# Fitting a minibinder to a putative HTH domain antitoxin

How do you cover a surface that is oily and charged at once? The site here belongs to a putative HTH domain antitoxin from Thermoanaerobacteraceae, and it mixes tyrosines, leucines and a tryptophan with acidic and basic side chains, spread over helices and loops. A binder has to bury the greasy parts without stranding polar groups that would otherwise sit comfortably in water.

Target sequence: MTAGVFNMAKVTLELPDEVLPLVAEGQDPVPGLKRRLAVALYAEGALSMGSAALLAGMPYMDFWELVTGLGLGPRYTEQHYKEDVKALKELGLL

Starting binder: SPDFKSAEEMRQAIFQLEHVIGNQEALLKELEDEGKEKDKELIADIKETIKQLKAELAKIKRMLAQ

The two are predicted to dock like this:
């Protein structure tokens, strides 16, 4: 479960009418917003690839293809290592 | 280990493990090259994690081959 890595909170966003269709995927804009947020946080180095993939609700390889296709990727750090260990434990791979 | 429901799930896990192991090996090399006393516990932790991930990777590869 992608939510199992994160403490959950709710926020309310007011978006211009012109913007919402650009991020919506069908009737629910939330998955598309989470995916775009995950990409941004990964690109900034704020989340590891594993944590960002969980936030995006995507399999790791699919998220990897997405961000590497965009040319995104920070240097791998100790913080990313710690986040990846947590993500792998959540998935039962560690 | 997770309860894999398909070969696709196993391929996804294999890909993730191989890429994360590679990243952790690169970080380990950087820390070992610097050789700082403060990093000794982290180095040991990363080595143990890599060992566990390689064991899990081998297990999943055997399951996929069956």
């Amino acid at each position: 479960m992608t939510a199992g890595v994160f403490n959950m909170a709710k926020v309310t966003l007011e978006l211009p009418d012109e913007v919402l269709p650009l991020v919506a995927e069908g009737q629910d804009p939330v998955p598309g917003l989470k995916r775009r947020l995950a990409v941004a946080l990964y690109a900034e180095g704020a989340l590891s690839m594993g944590s960002a993939a969980l936030l995006a609700g995507m399999p790791y390889m699919d998220f990897w293809e997405l961000v590497t296709g965009l040319g995104l990727g920070p240097r791998y750090t100790e913080q990313h290592y710690k986040e990846d260990v947590k993500a792998l434990k959540e998935l039962g791979l560690l | 280990s997770p309860d894999f429901k398909s070969a696709e799930e196993m391929r996804q896990a294999i890909f993730q493990l191989e890429h994360v192991i590679g990243n952790q090996e690169a970080l380990l090399k950087e820390l070992e090259d610097e050789g700082k006393e403060k990093d000794k516990e982290l180095i040991a932790d990363i080595k143990e994690t890599i060992k566990q991930l390689k064991a899990e990777l081998a297990k999943i590869k055997r399951m996929l081959a069956q």

The 66-residue minibinder meets the site mainly through two helices. Every structure and binding change described here is computed, not measured. Each design modifies the best binder so far, the incumbent, and its edits carry forward only if it comes out ahead.

## Design 1: Gln16Trp

With Gln16Trp included, the binder is predicted to track the incumbent closely. On the binder's first helix, Gln16 rests against target Tyr60 and Leu88. Tryptophan keeps both and reaches target Gly50, Ala87 and Leu91, while binder Val20 slips off target Tyr60. The large ring evidently fits, but its wider footprint brings no net benefit, so the starting binder stays.

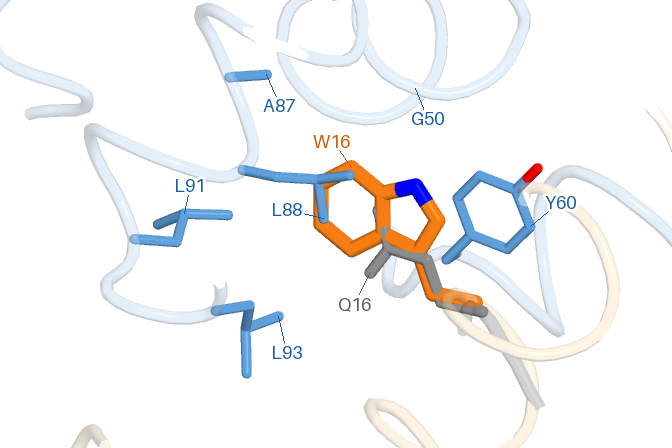
Gln16Trp near target Tyr60, Leu88 and Leu91, with the old side chain gray, the new one orange and the target's residues blue. The close-ups each come from a single predicted structure, whose polar contacts are dashed; only those that persist from model to model count as bonds in the text.

## Design 2: Leu17Gln/Gln24Ser

Adding Leu17Gln/Gln24Ser should make binding tighter. Both edits lie on the first helix. Like leucine, Gln17 packs against Leu93 in the target's terminal loop, but its amide also hydrogen-bonds to that residue's backbone. The shorter Ser24 keeps target Tyr81 and lets go of target Tyr76. Between them, binder Val20 moves from target Tyr60 to Asp84 and Leu88.

The new hydrogen bond is an appealing explanation, though this design cannot separate the edits. Both carry forward in the new incumbent.

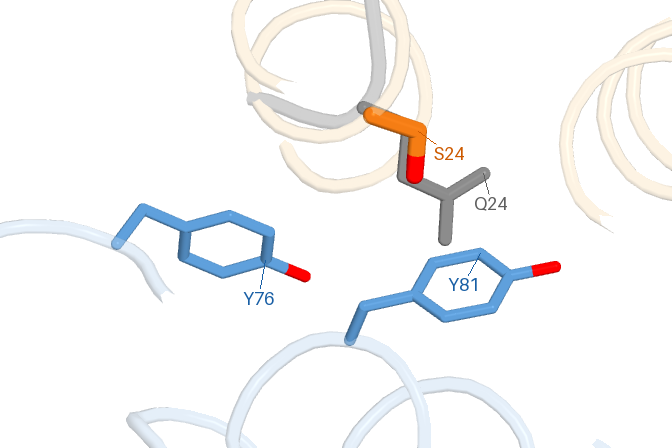
Gln24Ser beside target Tyr76 and Tyr81.

## Design 3: His19Val/Ile46Trp

Against the target, the His19Val/Ile46Trp form is predicted to perform far worse than the incumbent. The model finds no convincing way to dock it. In the incumbent, binder His19 touches target Met49 and Tyr60 and hydrogen-bonds to the latter, while Ile46, on the second helix, leans on target Tyr81. Valine cannot make that bond and tryptophan may crowd the tyrosine, so either edit could be responsible.

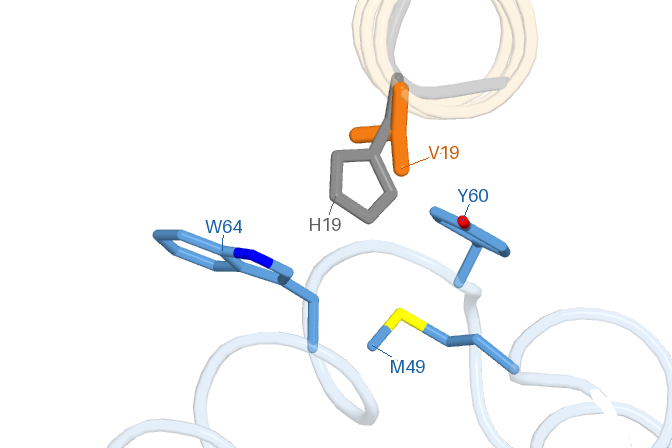
His19Val with target Met49, Tyr60 and Trp64, the variant laid onto the earlier design's pose.

## Design 4: Leu42Trp

The Leu42Trp variant's modelled grip is about as tight as before. On the second helix, Leu42 touches target Glu78 and Tyr81. Tryptophan keeps these, adds target Lys82 and hydrogen-bonds to Glu78. Meanwhile, binder Asp45 loses its hydrogen bond to target Tyr81, and binder Asp39 ends up near the like-charged target Glu78. Gains and losses may simply cancel, and leucine stays.

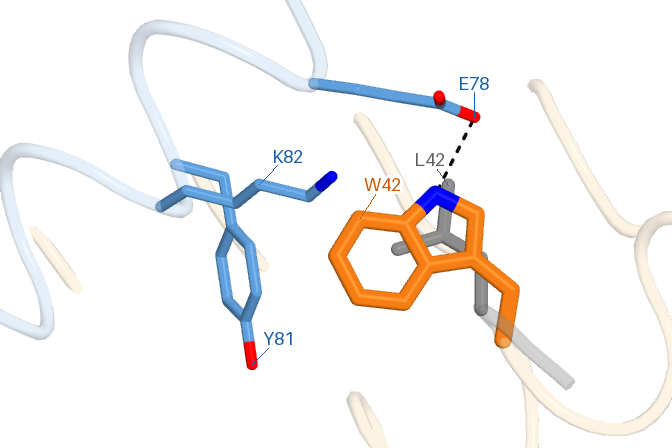
Leu42Trp among target Glu78, Tyr81 and Lys82.

## Design 5: Phe15Leu

Following Phe15Leu, the binder is expected to bind more weakly. Phe15, on the first helix, spans target Tyr60, Met61 and Trp64, and leucine falls short of the tryptophan. Binder His19 picks up target Trp64 but leaves Met49, and binder Gln12 loses its hydrogen bond to the backbone of target Met61. A broad, flat ring probably suits this aromatic patch better than a branched chain.

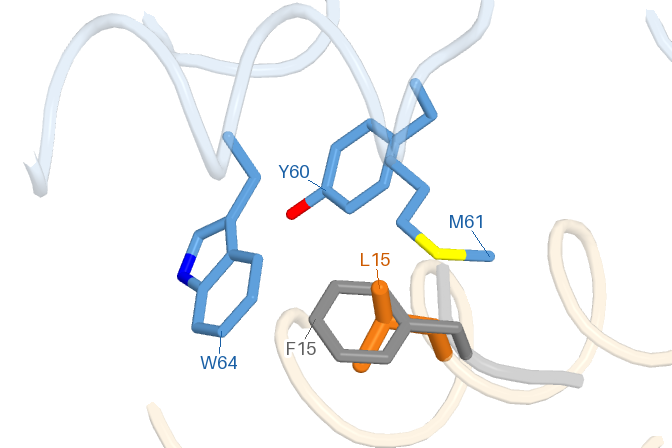
Phe15Leu against target Tyr60, Met61 and Trp64.

## Design 6: Gln17Tyr/Glu56Met

As long as Gln17Tyr/Glu56Met is included, the binder is predicted to underperform the incumbent. Tyr17 preserves both the packing and the backbone hydrogen bond at target Leu93. On the second helix, Met56 only grazes that leucine, where glutamate had rested against it. Farther off, binder Pro2 leaves target Gly92 and binder Gln12 leaves target Met61. Keeping the bond at position 17 is not enough here, though neither edit can be blamed alone.

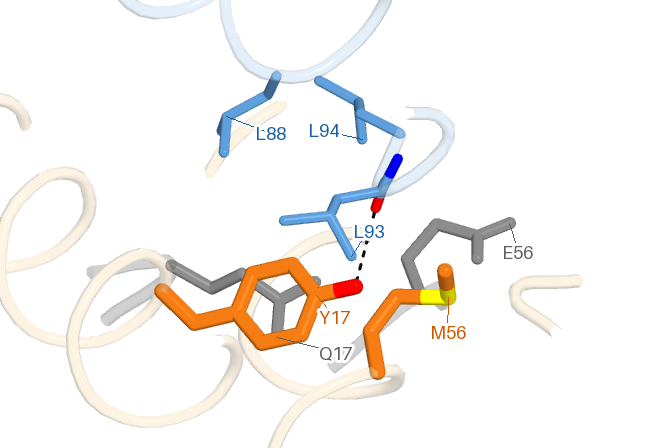
Gln17Tyr/Glu56Met near target Leu88, Leu93 and Leu94.

## Design 7: Leu27Val

Adding Leu27Val is predicted to tighten binding. Leu27, late in the first helix, touches target Tyr76 and Tyr81. Valine retains only Tyr76, and binder Leu42 also comes away from target Tyr81. Lost contacts do not explain a gain, although a shorter side chain might let the helix settle more easily beside the target's loop. Val27 joins Gln17 and Ser24 in the new incumbent.

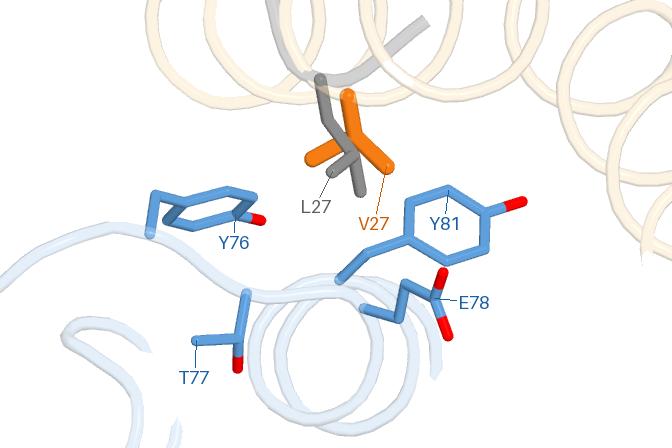
Leu27Val with target Tyr76, Thr77, Glu78 and Tyr81.

## Design 8: Ala13Pro/Gln16Asn

The Ala13Pro/Gln16Asn form fares far worse than the incumbent in the model, which cannot place it reliably. Binder Ala13 normally touches target Leu93, and Gln16 reaches target Tyr60 and Leu88. Proline lacks the backbone hydrogen that a helix needs, so it may distort the first helix. The shorter reach of asparagine could contribute too.

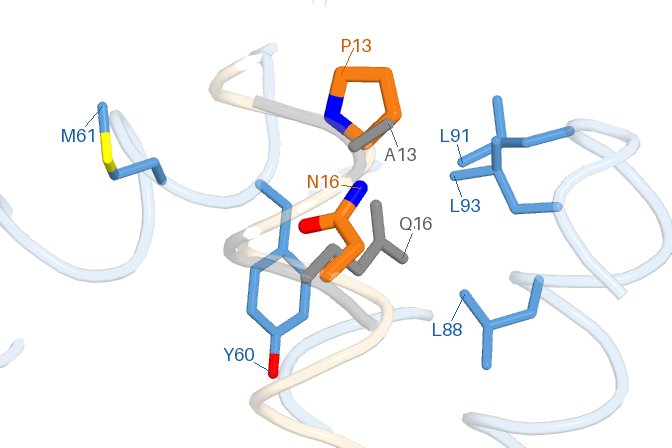
Ala13Pro/Gln16Asn near target Tyr60, Leu88 and Leu93, overlaid on the earlier design's pose.

## Design 9: Phe15Leu/Gln17Ser

The Phe15Leu/Gln17Ser variant's predicted grip is much looser than before. Ser17 merely brushes target Leu88 and Leu93, without glutamine's backbone hydrogen bond, and binder Phe4 loses target Leu93 as well. This time Leu15 touches the same target residues as phenylalanine, Trp64 included, so any cost there would lie in the quality of the packing. Phe15Leu was already unfavorable alone, and serine plausibly compounds the loss.

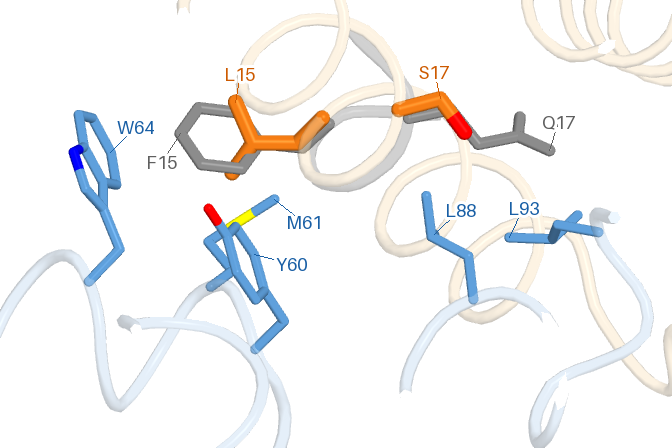
Phe15Leu/Gln17Ser with target Tyr60, Met61, Trp64, Leu88 and Leu93.

## Design 10: Gln12Ala/Glu30Arg

Following Gln12Ala/Glu30Arg, computed binding is far weaker. The edits affect opposite ends of the first helix. Ala12 hardly reaches target Met61 and cannot make glutamine's hydrogen bond to its backbone. Glu30 had formed a salt bridge with target Arg75, and Arg30 now puts positive charge beside positive charge. It does hydrogen-bond to the backbone of target Tyr76, but that apparently cannot offset the combined losses.

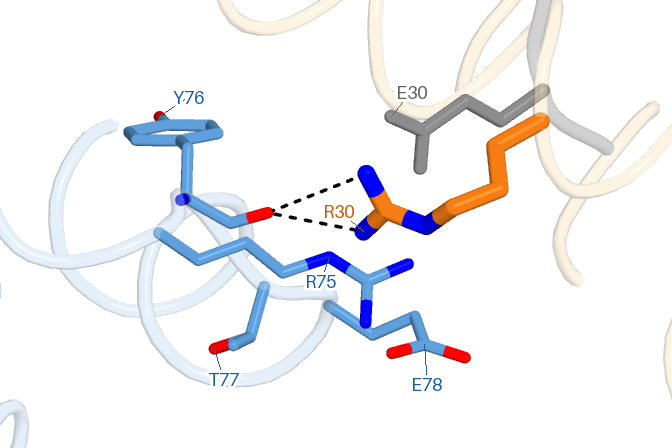
Glu30Arg beside target Arg75, Tyr76, Thr77 and Glu78.

## Design 11: Glu30Asn

With Glu30Asn included, the binder is expected to fall behind the incumbent. The short, neutral asparagine gives up the salt bridge with target Arg75 and finds no lasting contact in its place. This single edit suggests that the attraction itself is useful, since binding suffers even when no repulsion is introduced.

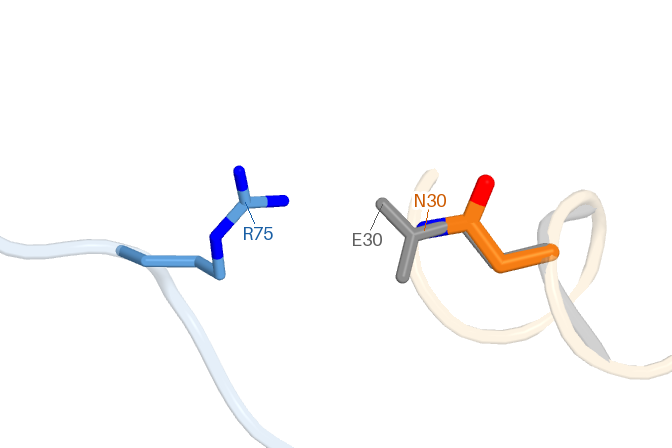
Glu30Asn opposite target Arg75.

## Design 12: Asp45Thr

Adding Asp45Thr should leave binding about the same. Asp45, on the second helix, hydrogen-bonds to target Tyr81, which threonine scarcely touches. Nearby, binder Thr49 shifts its packing from target Tyr81 to Val85. The Asp45 bond also vanished without a net penalty in design 4, so it looks dispensable. The incumbent stands.

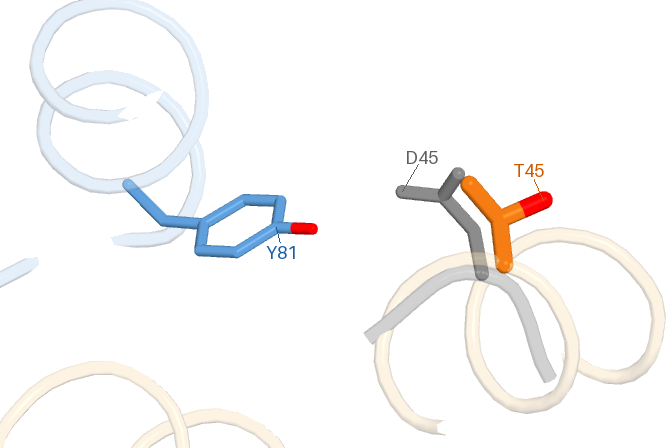
Asp45Thr next to target Tyr81.

## Design 13: Leu42Phe/Leu53Tyr

Against the target, the Leu42Phe/Leu53Tyr form is predicted to do far worse than the incumbent, and no dependable complex emerges. Both leucines belong to the second helix, with Leu42 on target Glu78 and Leu53 against target Leu88 and Leu94. Position 42 accepted tryptophan earlier, which points suspicion toward Tyr53, a bulky ring with a polar tip among leucines. That edit is not tested alone, however.

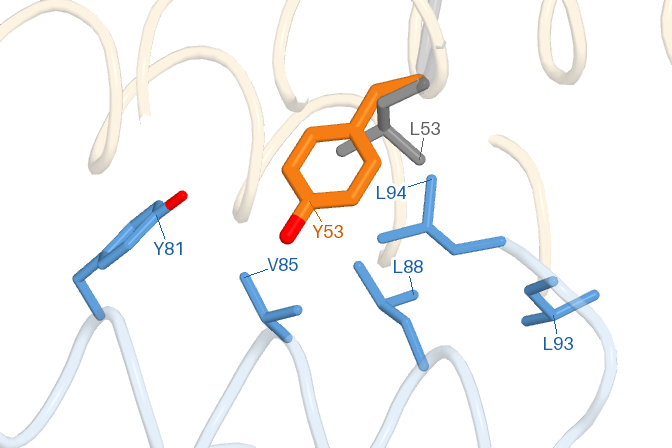
Leu53Tyr near target Val85, Leu88, Leu93 and Leu94, superimposed on the earlier design's pose.

## Design 14: Gln17Leu

The Gln17Leu variant's modelled hold on the target is looser than before. The restored starting leucine packs on target Leu88, giving up both the packing and the backbone hydrogen bond at target Leu93. Binder Glu56 now touches that residue instead. This isolates part of design 2 and supports a role for glutamine, probably because it serves both the oily side chain and the polar backbone of target Leu93.

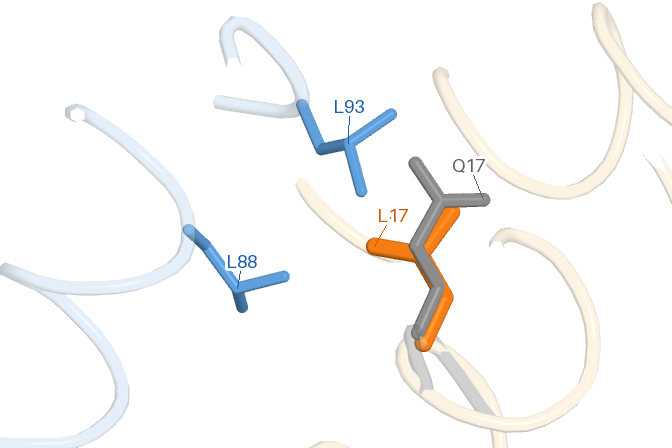
Gln17Leu beside target Leu88 and Leu93.

## Design 15: Val27Leu/Glu30Arg

Following Val27Leu/Glu30Arg, the binder is expected to bind much more weakly. Leu27 extends beyond target Tyr76 to Thr77 and Tyr81, and binder Leu42 regains target Tyr81. Arg30 again bonds to the backbone of target Tyr76 while facing target Arg75 with a like charge. Both edits probably hurt, since one undoes the gain of design 7 and the other removes the salt bridge.

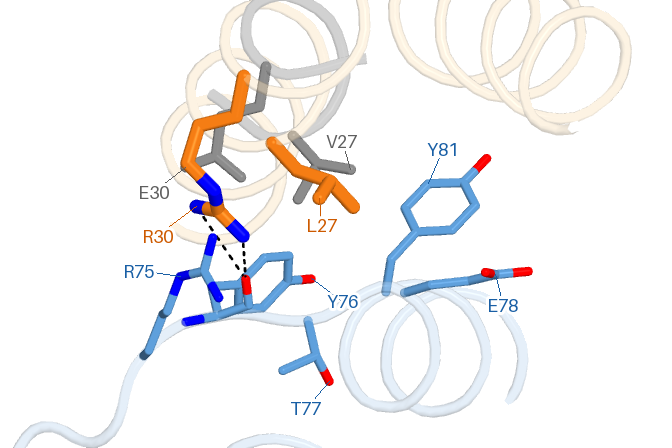
Val27Leu/Glu30Arg with target Arg75, Tyr76, Thr77 and Tyr81.

## Design 16: Gln17Leu/Ser24Gln

With Gln17Leu/Ser24Gln included, the binder is predicted to trail the incumbent badly, with no trustworthy placement on the target. This reverses design 2 while keeping Val27. Leucine cannot hydrogen-bond to target Leu93, and glutamine brings bulk back to where Ser24 meets target Tyr81. Gln17Leu alone did less damage, which suggests that the small serine matters too, at least in this background.

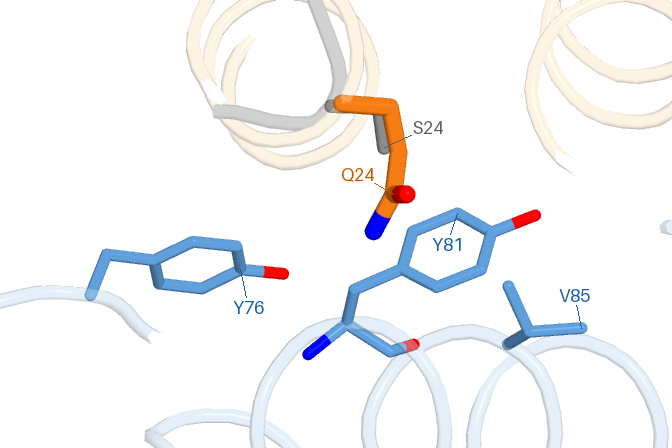
Ser24Gln near target Tyr76, Tyr81 and Val85, shown on the earlier design's pose.

## Design 17: Gln16Glu/Asn23Val

Adding Gln16Glu/Asn23Val should make binding far weaker. The model cannot settle on a bound arrangement. In the incumbent's first helix, Gln16 lies against target Tyr60 and Leu88, and Asn23 against target Tyr76. Glutamate would bring a charge into largely nonpolar surroundings, while the branched valine may fit poorly at the tyrosine. Their effects cannot be separated.

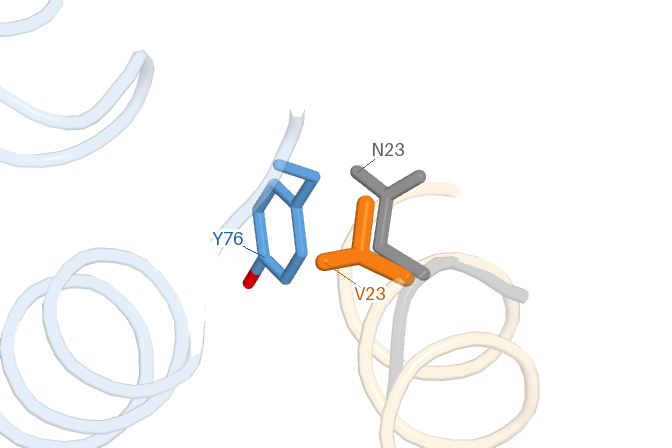
Asn23Val beside target Tyr76, the variant placed on the earlier design's pose.

## Design 18: Ile46Lys

The Ile46Lys form performs far worse than the incumbent in the prediction, and its docking is uncertain. Binder Ile46 offers a compact hydrophobic surface to the ring of target Tyr81. Lysine is flexible and charged, and may be costly to bury there or disturb the packing between the binder's helices. With no other edit present, this position stands out as sensitive.

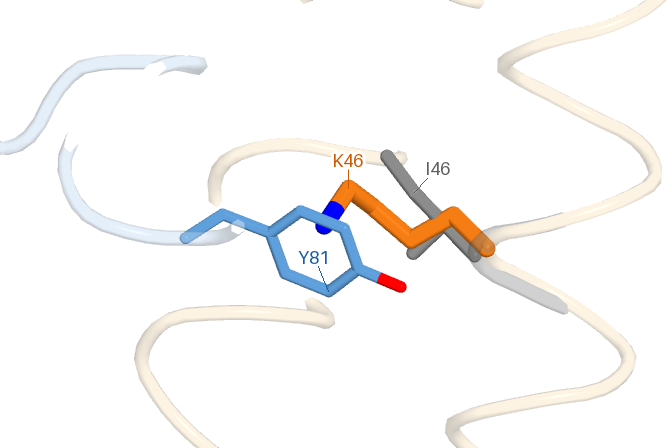
Ile46Lys next to target Tyr81, overlaid on the earlier design's pose.

## Design 19: His19Leu

The His19Leu variant's predicted grip is far looser than before, again without a credible bound structure. Binder His19 packs against target Met49 and Tyr60 and hydrogen-bonds to the tyrosine. Leucine has comparable bulk but neither a flat ring nor polar nitrogens. The result suggests that greasiness alone is insufficient here, which also fits the valine variant in design 3.

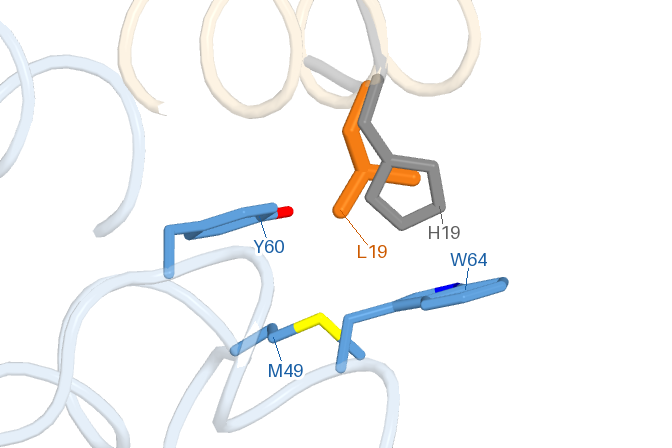
His19Leu with target Met49, Tyr60 and Trp64, laid onto the earlier design's pose.

## What this target wants

The overall best is design 7, which carries Leu17Gln/Gln24Ser/Leu27Val. It is predicted to bind far better than the starting binder, through a confidently modelled interface.

Final binder: SPDFKSAEEMRQAIFQQEHVIGNSEAVLKELEDEGKEKDKELIADIKETIKQLKAELAKIKRMLAQ

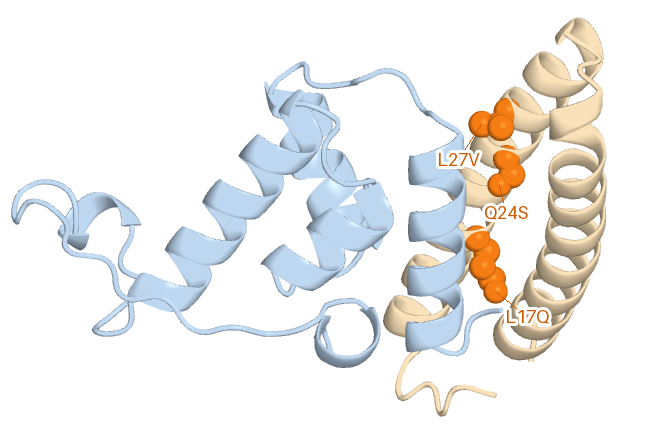
The whole final complex, with the target pale blue, the binder pale orange and the side chains that differ from the start as orange spheres.

The predictions favor a first helix that matches the target's chemistry patch by patch. That means an aromatic Phe15 against target Tyr60, Met61 and Trp64, a hydrogen-bonding His19 at target Tyr60, and a Gln17 long enough to engage both the side chain and backbone of target Leu93. Farther along, they favor small residues, Ser24 and Val27, beside target Tyr81 and Tyr76, then an acidic Glu30 opposite target Arg75.

On the second helix, the model prefers hydrophobic Ile46 against target Tyr81. Binder Leu53 against target Leu88 and Leu94 also looks worth keeping, as does Gln12 at target Met61, though both were changed only alongside other edits. Binder positions 16, 42 and 45 have some latitude, accepting tryptophan, tryptophan and threonine respectively with no predicted gain.

The predictions argue against leucine at binder positions 15, 17 and 19, lysine at 46 and loss of the negative charge at 30. Paired edits also counsel against proline within the first helix and a charge at 16. Added bulk for its own sake earns nothing here, and the favored design has smaller side chains than the start at two of its three edited positions.